# Antibody Fv variants against a tRNA-binding protein

Target, a tRNA-binding protein from the Terrabacteria group: MNDIDLRVGVILSAEEFPEARRPAWKLLIHVGPLGTLRSSAQITRYPREELVGRRVVVAVNLGEKQIANFISQCLVLAAVDDEGTPYLLGVDEGAEPGQRVA

Starting Fv: VH: EVQLVESGGGLVKPGGSLRLSCAASGFTVNDYIMHWVRQTPEKRLEWVATIGNKGNIKYFPDSVKGRFTISRDNAKNSLYLQMNSLRAEDTAVYYCARETILTDPQFKLFIDVWGQGTTVTVSS VL: DIVMTQTPLSLSVTPGQPASISCKSSQRVSTSPSFNELNWYLQKPGQSPQLLIYYASNRFSGVPDRFSGSGSGTDFTLKISRVEAEDVGVYYCMQQISPPPTFGGGTKVEIK

Here is the predicted structure of the unmutated complex.
Amino acid sequence: MNDIDLRVGVILSAEEFPEARRPAWKLLIHVGPLGTLRSSAQITRYPREELVGRRVVVAVNLGEKQIANFISQCLVLAAVDDEGTPYLLGVDEGAEPGQRVA
Amino acid sequence: EVQLVESGGGLVKPGGSLRLSCAASGFTVNDYIMHWVRQTPEKRLEWVATIGNKGNIKYFPDSVKGRFTISRDNAKNSLYLQMNSLRAEDTAVYYCARETILTDPQFKLFIDVWGQGTTVTVSS
Amino acid sequence: DIVMTQTPLSLSVTPGQPASISCKSSQRVSTSPSFNELNWYLQKPGQSPQLLIYYASNRFSGVPDRFSGSGSGTDFTLKISRVEAEDVGVYYCMQQISPPPTFGGGTKVEIK
């Protein structure tokens, strides 16, 4: 488990990303002491309004990725079915931003 | 022409309560994270509260958590700070402050506008 | 909370001379090489704070080019190349790497 660093994050904002080649949101994610990280996530099946305040699981040690004009700093985890539909991994109320996921 | 104007400050005894208001003009608060920041008589700046643009995300430092609450009324373009169980150390000038717009393409967020301040004095 | 330590606490500067203010954070205030989450504010006498520099080195709109910011990680500097009378006041650094933001203790700049 030392290869991937997974943390609890709270989505602060979800905004349109028209420059992305595939439908995606731009996310601003509070990861506690690790800071506020930018992410691009192909989770447009979730309305932006439903994402704000949501607890998610993020991988924070995979490096930055330039996506169009945007720097993505972490990966939001989702379970993906055979058709490619993402289902976000969540964390119970009470978990704090930045806590490790083991 | 972008302005934030605080009101509701005054003199209050320890243990008392005050409600501060912040009226925004020249922009709509709907897309902005908003803050209250106070300046002590010693001129130190201390963050007091943050509220997200929808009002469902709120953060407070331990020094005021449980005593202060923050709210927004986007229809009235206003921000509020309810301060309860006031202590002498809460004496300060209270500013509301705006971060830059959440729809910024790069999420370049920083506090760019401060109000004029309203003075709160907690004294016997 | 991230502690922001400013030095010096005060400066008395001859007009036209440079000034330099240091801000050190107790933890890194960078989320990547591209995002140093450190801002500088000036509070002139009788006024509320106003933004000078955001993200360590970017001048805010309308700020004269005699102001410059530099640094990364935990060590940051604000420089004024030629101090003018309108530059008097208290300078604050602030980190915003995540809520809650915290401020340095301030540096008072005066003209002698």
């Amino acid at each position: 488990m030392n290869d991937i660093d997974l943390r609890v994050g709270v989505i602060l904002s979800a905004e349109e990303f028209p420059e992305a080649r595939r439908p995606a949101w731009k996310l601003l994610i509070h990861v506690g002491p690790l800071g506020t990280l930018r992410s691009s996530a192909q989770i447009t099946r979730y309305p932006r309004e439903e994402l704000v305040g949501r607890r998610v699981v993020v991988a924070v040690n995979l490096g930055e990725k330039q996506i169009a004009n945007f720097i993505s700093q972490c990966l939001v985890l989702a379970a993906v079915d055979d058709e490619g539909t993402p289902y976000l991994l969540g964390v119970d109320e009470g978990a704090e931003p930045g806590q490790r996921v083991a | 022409e972008v302005q934030l104007v605080e009101s509701g400050g005054g003199l209050v005894k320890p243990g008392g309560s005050l409600r501060l208001s912040c009226a925004a003009s020249g922009f709509t608060v709907n897309d902005y994270i908003m803050h209250w920041v106070r300046q002590t008589p010693e001129k130190r700046l201390e963050w007091v509260a943050t509220i997200g643009n929808k009002g469902n995300i709120k953060y407070f430092p331990d020094s005021v958590k449980g005593r202060f609450t923050i709210s927004r009324d986007n229809a009235k373009n206003s921000l509020y700070l309810q301060m309860n169980s006031l202590r002498a150390e809460d004496t300060a000038v209270y500013y509301c402050a705006r971060e830059t717009i959440l729809t910024d393409p790069q999420f370049k967020l920083f506090i760019d506008v401060w109000g004029q301040g309203t003075t709160v004095t907690v004294s016997s | 909370d991230i502690v922001m330590t400013q030095t010096p606490l005060s400066l008395s500067v001859t007009p036209g001379q440079p000034a330099s203010i240091s801000c050190k954070s107790s933890q890194r205030v960078s989320t990547s090489p591209s995002f140093n989450e450190l801002n500088w504010y000036l509070q002139k006498p009788g006024q509320s704070p106003q933004l000078l520099i955001y993200y360590a080195s970017n001048r805010f709109s309308g700020v004269p080019d005699r102001f410059s910011g530099s640094g990364s990680g935990t060590d940051f500097t604000l420089k004024i190349s030629r101090v003018e009378a309108e530059d008097v006041g208290v300078y604050y650094c602030m980190q915003q790497i995540s809520p809650p933001p915290t401020f340095g203790g301030g540096t008072k700049v005066e003209i002698k």

The site spans target strands bearing Leu12, Glu15, Leu28, His30 and Arg38, and loops bearing Glu64 and Gln73. Numbering is sequential along each chain; antibody residues are marked VH or VL, and unmarked residues are the target's. All structures and binding outcomes are computed, and experiments might show otherwise.

## CDR-H3 and the VL loops

Round 1 combines VH F107L and L109Y. VH Phe107 rests against Glu15, Lys26, Leu27, Leu28, Arg38 and Phe70, and VH Leu109 against Leu28. The variant's predicted affinity sinks far below that of the start. No reliable pose emerges; lost packing or crowding near Leu28 could be responsible.

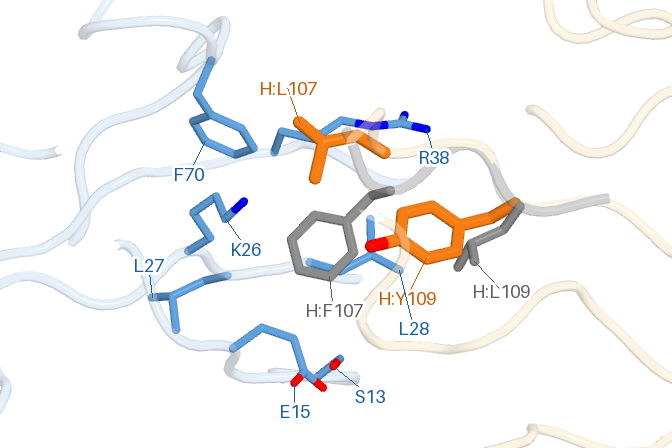
VH F107L and L109Y overlaid on the earlier pose near Leu28 and Phe70, with old side chains gray, new ones orange and target residues blue. The close-ups each come from a single predicted structure, whose polar contacts are dashed; the text follows the consensus of the predictions, so the two can differ.

Round 2 makes VL F35D and Y55Q. VL Phe35 lies against Arg38, Ile71 and Gln73, while VL Tyr55 hydrogen-bonds to Arg38. The prediction for the pair: a much worse binder. The complex cannot be placed with confidence, perhaps because the surface around Arg38 needs aromatic cover.

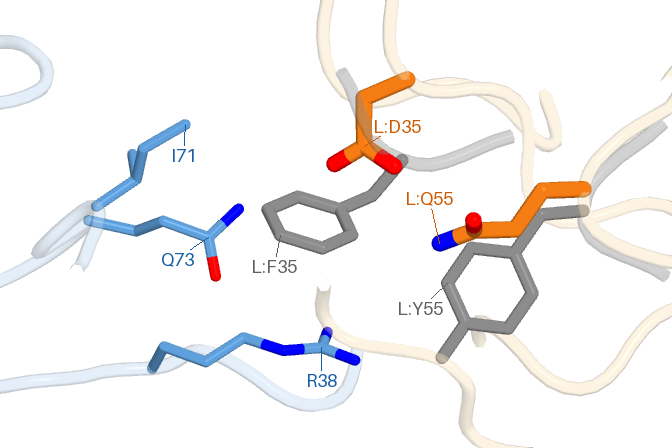
VL F35D and Y55Q overlaid on the earlier pose beside Arg38, Ile71 and Gln73.

Round 3 makes VL I97K and P100Y. VL Ile97 touches Gly35 and bonds through its backbone to Thr36; VL Pro100 has no persistent contact. There is reason to expect that the pair strengthens binding, and this variant becomes the working design. VL Lys97 keeps those contacts and adds Leu34, while VL Tyr100 does not engage the target. VH gains contacts with Ser13, Glu15 and Leu28 as others lapse, suggesting a broader adjustment attributable to neither replacement alone.

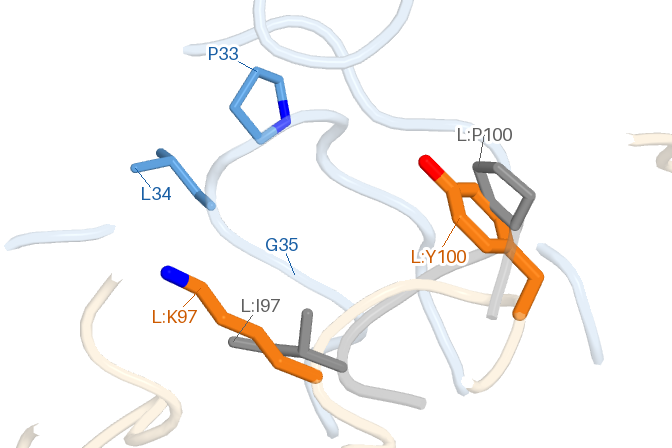
VL I97K and P100Y with Pro33, Leu34 and Gly35.

Round 4 pairs VH F107Y, at the ring covering Leu28, with VL T31H, whose threonine touches Leu37 and hydrogen-bonds to Gln73. As a result, modelled affinity decreases sharply. No dependable pose is found. Both side chains grow, so either may overfill its space.

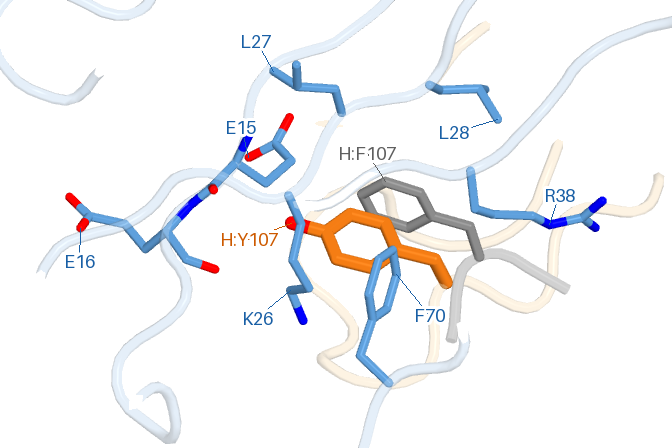
VH F107Y overlaid on the earlier pose among Glu15, Lys26, Leu28 and Phe70.

Round 5 makes VL S34K, replacing a serine that bonds to Glu64 through side chain and backbone. Computed affinity probably falls below that of the working design. The lysine meets Ile71 instead, and CDR-H3 contacts rearrange. Losing the Glu64 bonds may be the cost in this setting.

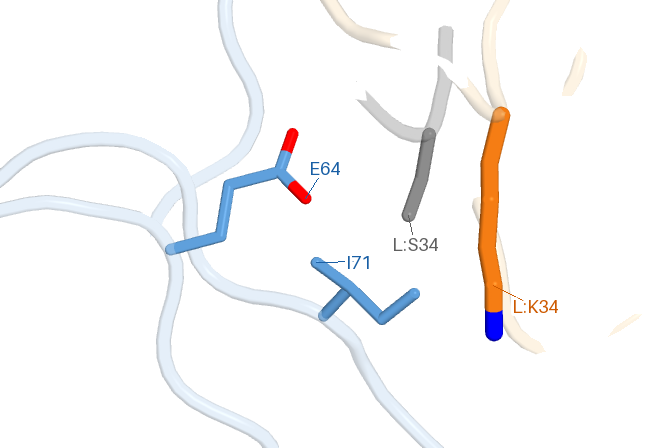
VL S34K with Glu64 and Ile71.

Round 6 makes VL P99K, where proline sits against His30. The expected result: a worse binder. Lysine still reaches His30, but CDR-H3 loses some packing at Leu28 and Arg38. Proline's rigidity may help hold the neighbouring loops in place.

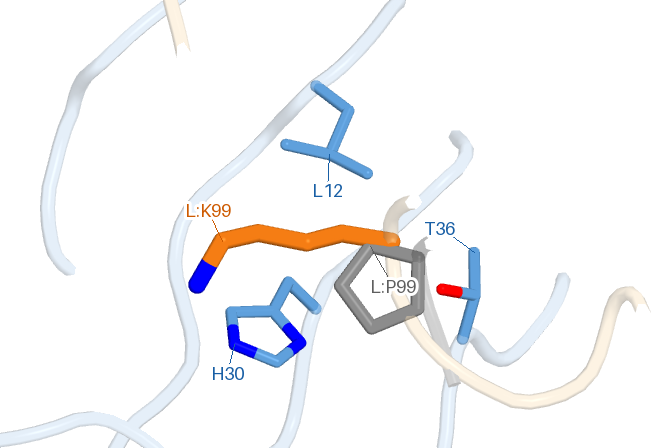
VL P99K with Leu12, His30 and Thr36.

## CDR-H2 and the surrounding loops

Round 7 combines VH Y59F, at a tyrosine touching Leu12 and His30, with VL S34K, at the serine bonded to Glu64. Binding is expected to be neither stronger nor weaker, and the working design stands. Phenylalanine preserves the ring contacts, and lysine again meets Ile71. Since VL S34K alone is unfavorable, VH Y59F may offset it, though the contacts do not show how.

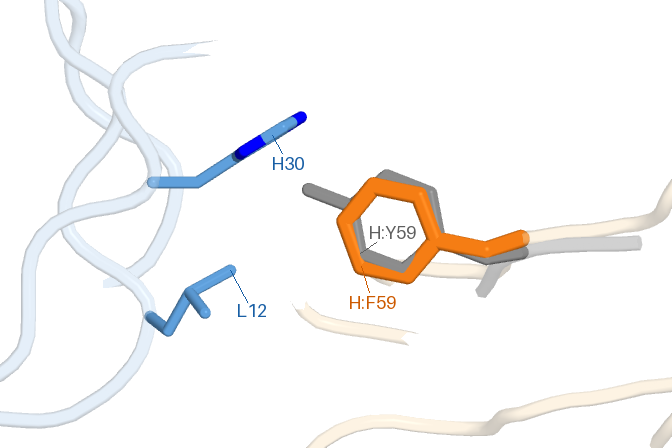
VH Y59F beside Leu12 and His30.

Round 8 makes VH G52L, at a glycine without lasting target contact. With this replacement, predicted affinity increases greatly, and it is carried forward. VH Leu52 lies against His30. Nearby, VH Ile33 and VH Asn53 engage Leu12, and VH Ile57 moves from Leu12 to Pro97. Leucine plausibly fills a gap with nonpolar surface, outweighing contacts lost at Ser13 and Glu15.

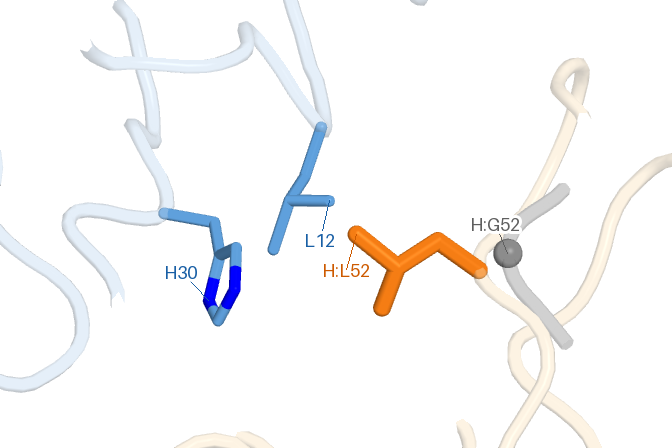
VH G52L near Leu12 and His30, with the old binder overlaid on the new pose.

Round 9 makes VH L52I and Q106R. The leucine contacts His30; the glutamine bonds to the Asn69 backbone and touches Phe70. The variant's computed affinity drops far below that of the working design. Isoleucine retains His30, but arginine only grazes Ile71, and VH Ile33 leaves Leu12. The lost glutamine contacts are a likely cause, although isoleucine's branching near the backbone may also matter.

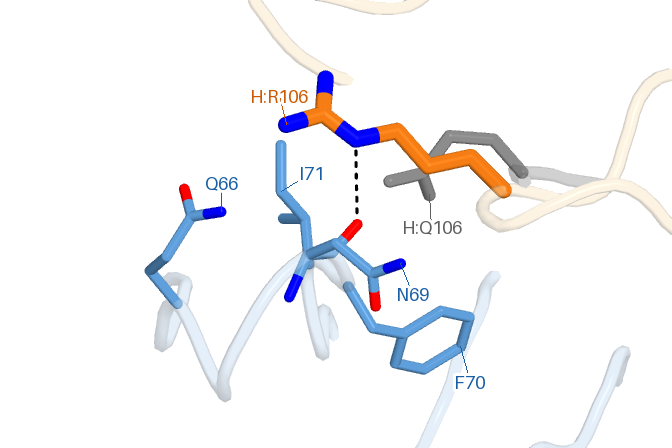
VH Q106R with Gln66, Asn69, Phe70 and Ile71.

## CDR-H3 and CDR-L3

Round 10 makes VH T103P and VL K97L. The threonine rests on Glu15, and the lysine now only brushes Pro33 through Thr36. The prediction: no appreciable change in binding, so neither is kept. Proline retains Glu15, leucine meets Gly35, and the VH Pro105 backbone bonds to Lys26. These small adjustments appear to add little overall.

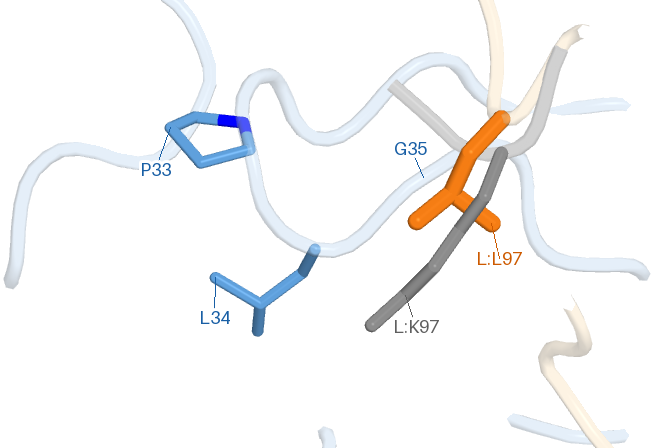
VL K97L beside Pro33, Leu34 and Gly35.

Round 11 pairs VH T103P, again at Glu15, with VL P101Y, where proline has no regular target partner. There is reason to expect stronger binding, and both enter the working design. Neither gains a contact, but VH Lys54 and VH Asn56 now engage Gly53. The effect seems indirect, perhaps through loop shape. Comparison with round 10 points toward VL Tyr101 without isolating it.

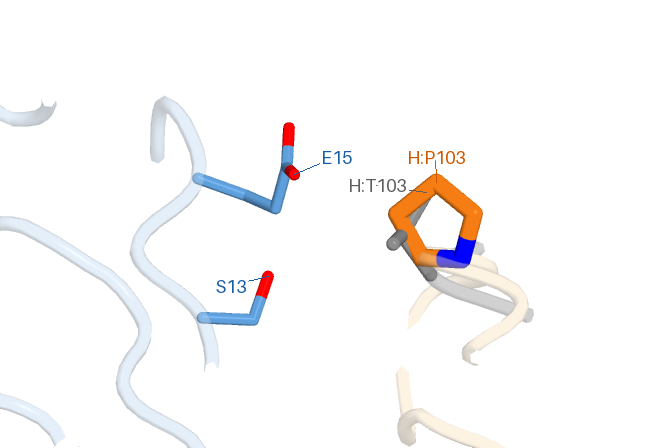
VH T103P beside Ser13 and Glu15.

## The VH contact surface and adjoining VL loops

Round 12 makes VH N56D and F107L. The asparagine bonds to the Gly53 backbone; the phenylalanine spans Ser13, Glu15, Lys26 through Leu28, and Phe70. After these replacements, modelled affinity holds, and the working design is unchanged. Aspartate loses Gly53, while leucine keeps most of the packing and the backbone bond to Arg38. A new salt bridge from VH Asp104 to Lys26 may compensate. Leucine is thus tolerated here, suggesting that round 1 reflects VH L109Y or the earlier background.

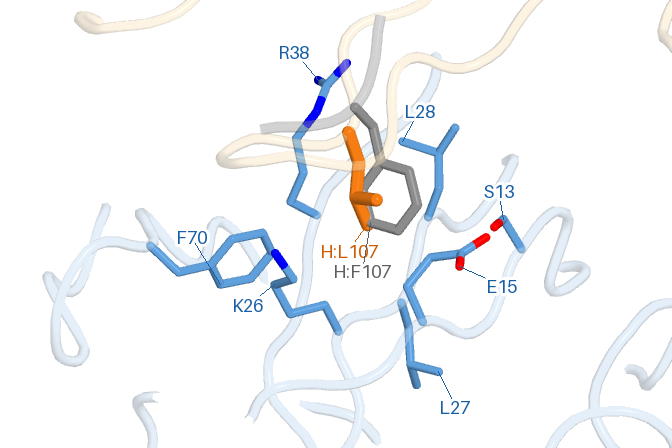
VH F107L among Glu15, Lys26, Leu28, Arg38 and Phe70.

Round 13 makes VH Y59W, where tyrosine now both touches and hydrogen-bonds to His30. Predicted affinity probably slips below that of the working design. Tryptophan keeps only the packing, and CDR-H2 releases Gly53. The larger ring may displace the loop.

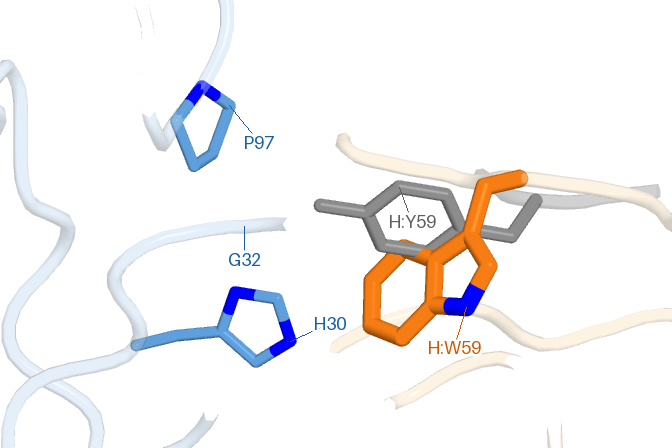
VH Y59W with His30, Gly32 and Pro97.

Round 14 combines VH Y59F, at the same His30 contact, with VL S34R, whose serine now just skims Ile71. The computed verdict: essentially unchanged binding, and neither is retained. The His30 hydrogen bond and Gly53 contacts again disappear, but arginine bonds to Gln66 and lies along Ile71, and VH Ile57 reaches Arg55. Gains may balance losses; together with round 7, this suggests that ring size matters more than the hydroxyl.

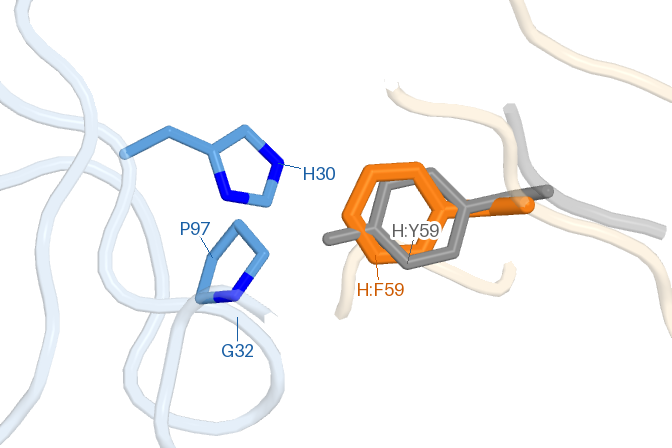
VH Y59F with His30, Gly32 and Pro97.

Round 15 makes VH Q106I and VL K97I. The glutamine hydrogen-bonds with Arg38 and the Asn69 and Ile71 backbones while touching Phe70 and Ile71; the lysine bonds to the Pro33 backbone. There is reason to expect weaker binding. VH Ile106 rests against Arg38, Phe70 and Ile71 without hydrogen bonds, and VL Ile97 forms a backbone bond with Gly35. As in round 9, losing glutamine's polar contacts is a plausible but unseparated cause.

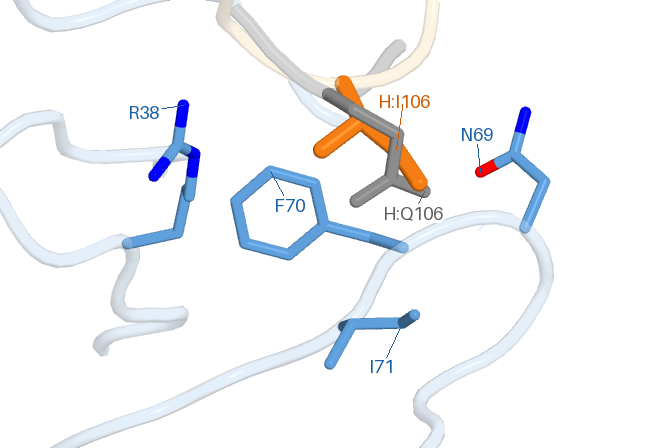
VH Q106I with Arg38, Asn69, Phe70 and Ile71.

Round 16 pairs VH F107R, at the ring spanning Leu28 and Phe70, with VL P33Y, whose proline scarcely reaches Glu64. As a result, predicted affinity decreases steeply. Arginine forms a salt bridge with Glu15 and bonds to Ser13, but gives up Lys26, Leu27 and Phe70. The tyrosine finds no stable partner, and VH contacts at Gly53 and Leu12 are lost. Charge pairing probably cannot repay the missing nonpolar packing, though removing the proline may contribute.

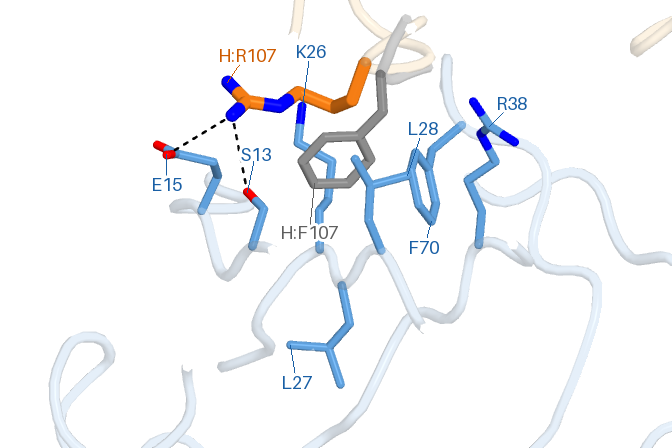
VH F107R among Ser13, Glu15, Lys26, Leu28 and Phe70.

## The whole interface

The best design, from round 11, carries VH G52L and T103P with VL I97K, P100Y and P101Y, and is predicted to bind far better than the start.

Its sequence: VH: EVQLVESGGGLVKPGGSLRLSCAASGFTVNDYIMHWVRQTPEKRLEWVATILNKGNIKYFPDSVKGRFTISRDNAKNSLYLQMNSLRAEDTAVYYCARETILPDPQFKLFIDVWGQGTTVTVSS VL: DIVMTQTPLSLSVTPGQPASISCKSSQRVSTSPSFNELNWYLQKPGQSPQLLIYYASNRFSGVPDRFSGSGSGTDFTLKISRVEAEDVGVYYCMQQKSPYYTFGGGTKVEIK

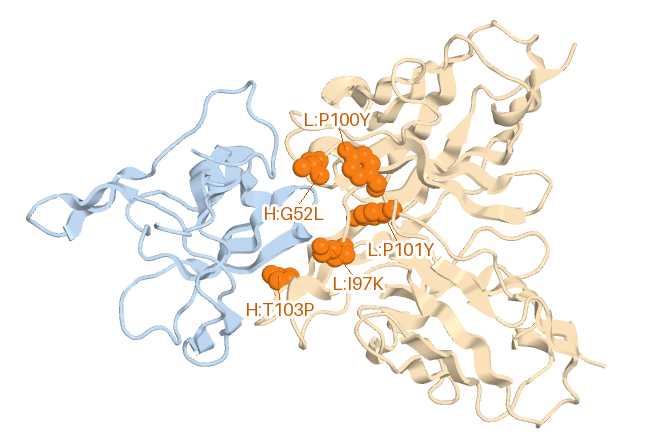
The final complex, with the target pale blue, the binder pale orange and side chains that differ from the start as orange spheres.

The predictions favor nonpolar cover over the target's strands. At His30, this means leucine at VH 52, the one isolated gain, and tyrosine or possibly phenylalanine at VH 59. Around Leu28, it means leucine at VH 109 and phenylalanine at VH 107, where leucine is tolerated in one setting. Paired replacements also support keeping VH Gln106 for its hydrogen bonds to the target backbone, aromatic VL Phe35 against Arg38 and Ile71, and small, polar VL Thr31 beside Gln73.

The predictions disfavor tryptophan at VH 59, lysine in place of VL Pro99, and lysine alone at VL 34. Tyrosine or arginine at VH 107 and added bulk at VH 109 also look risky, although each appears only alongside another replacement.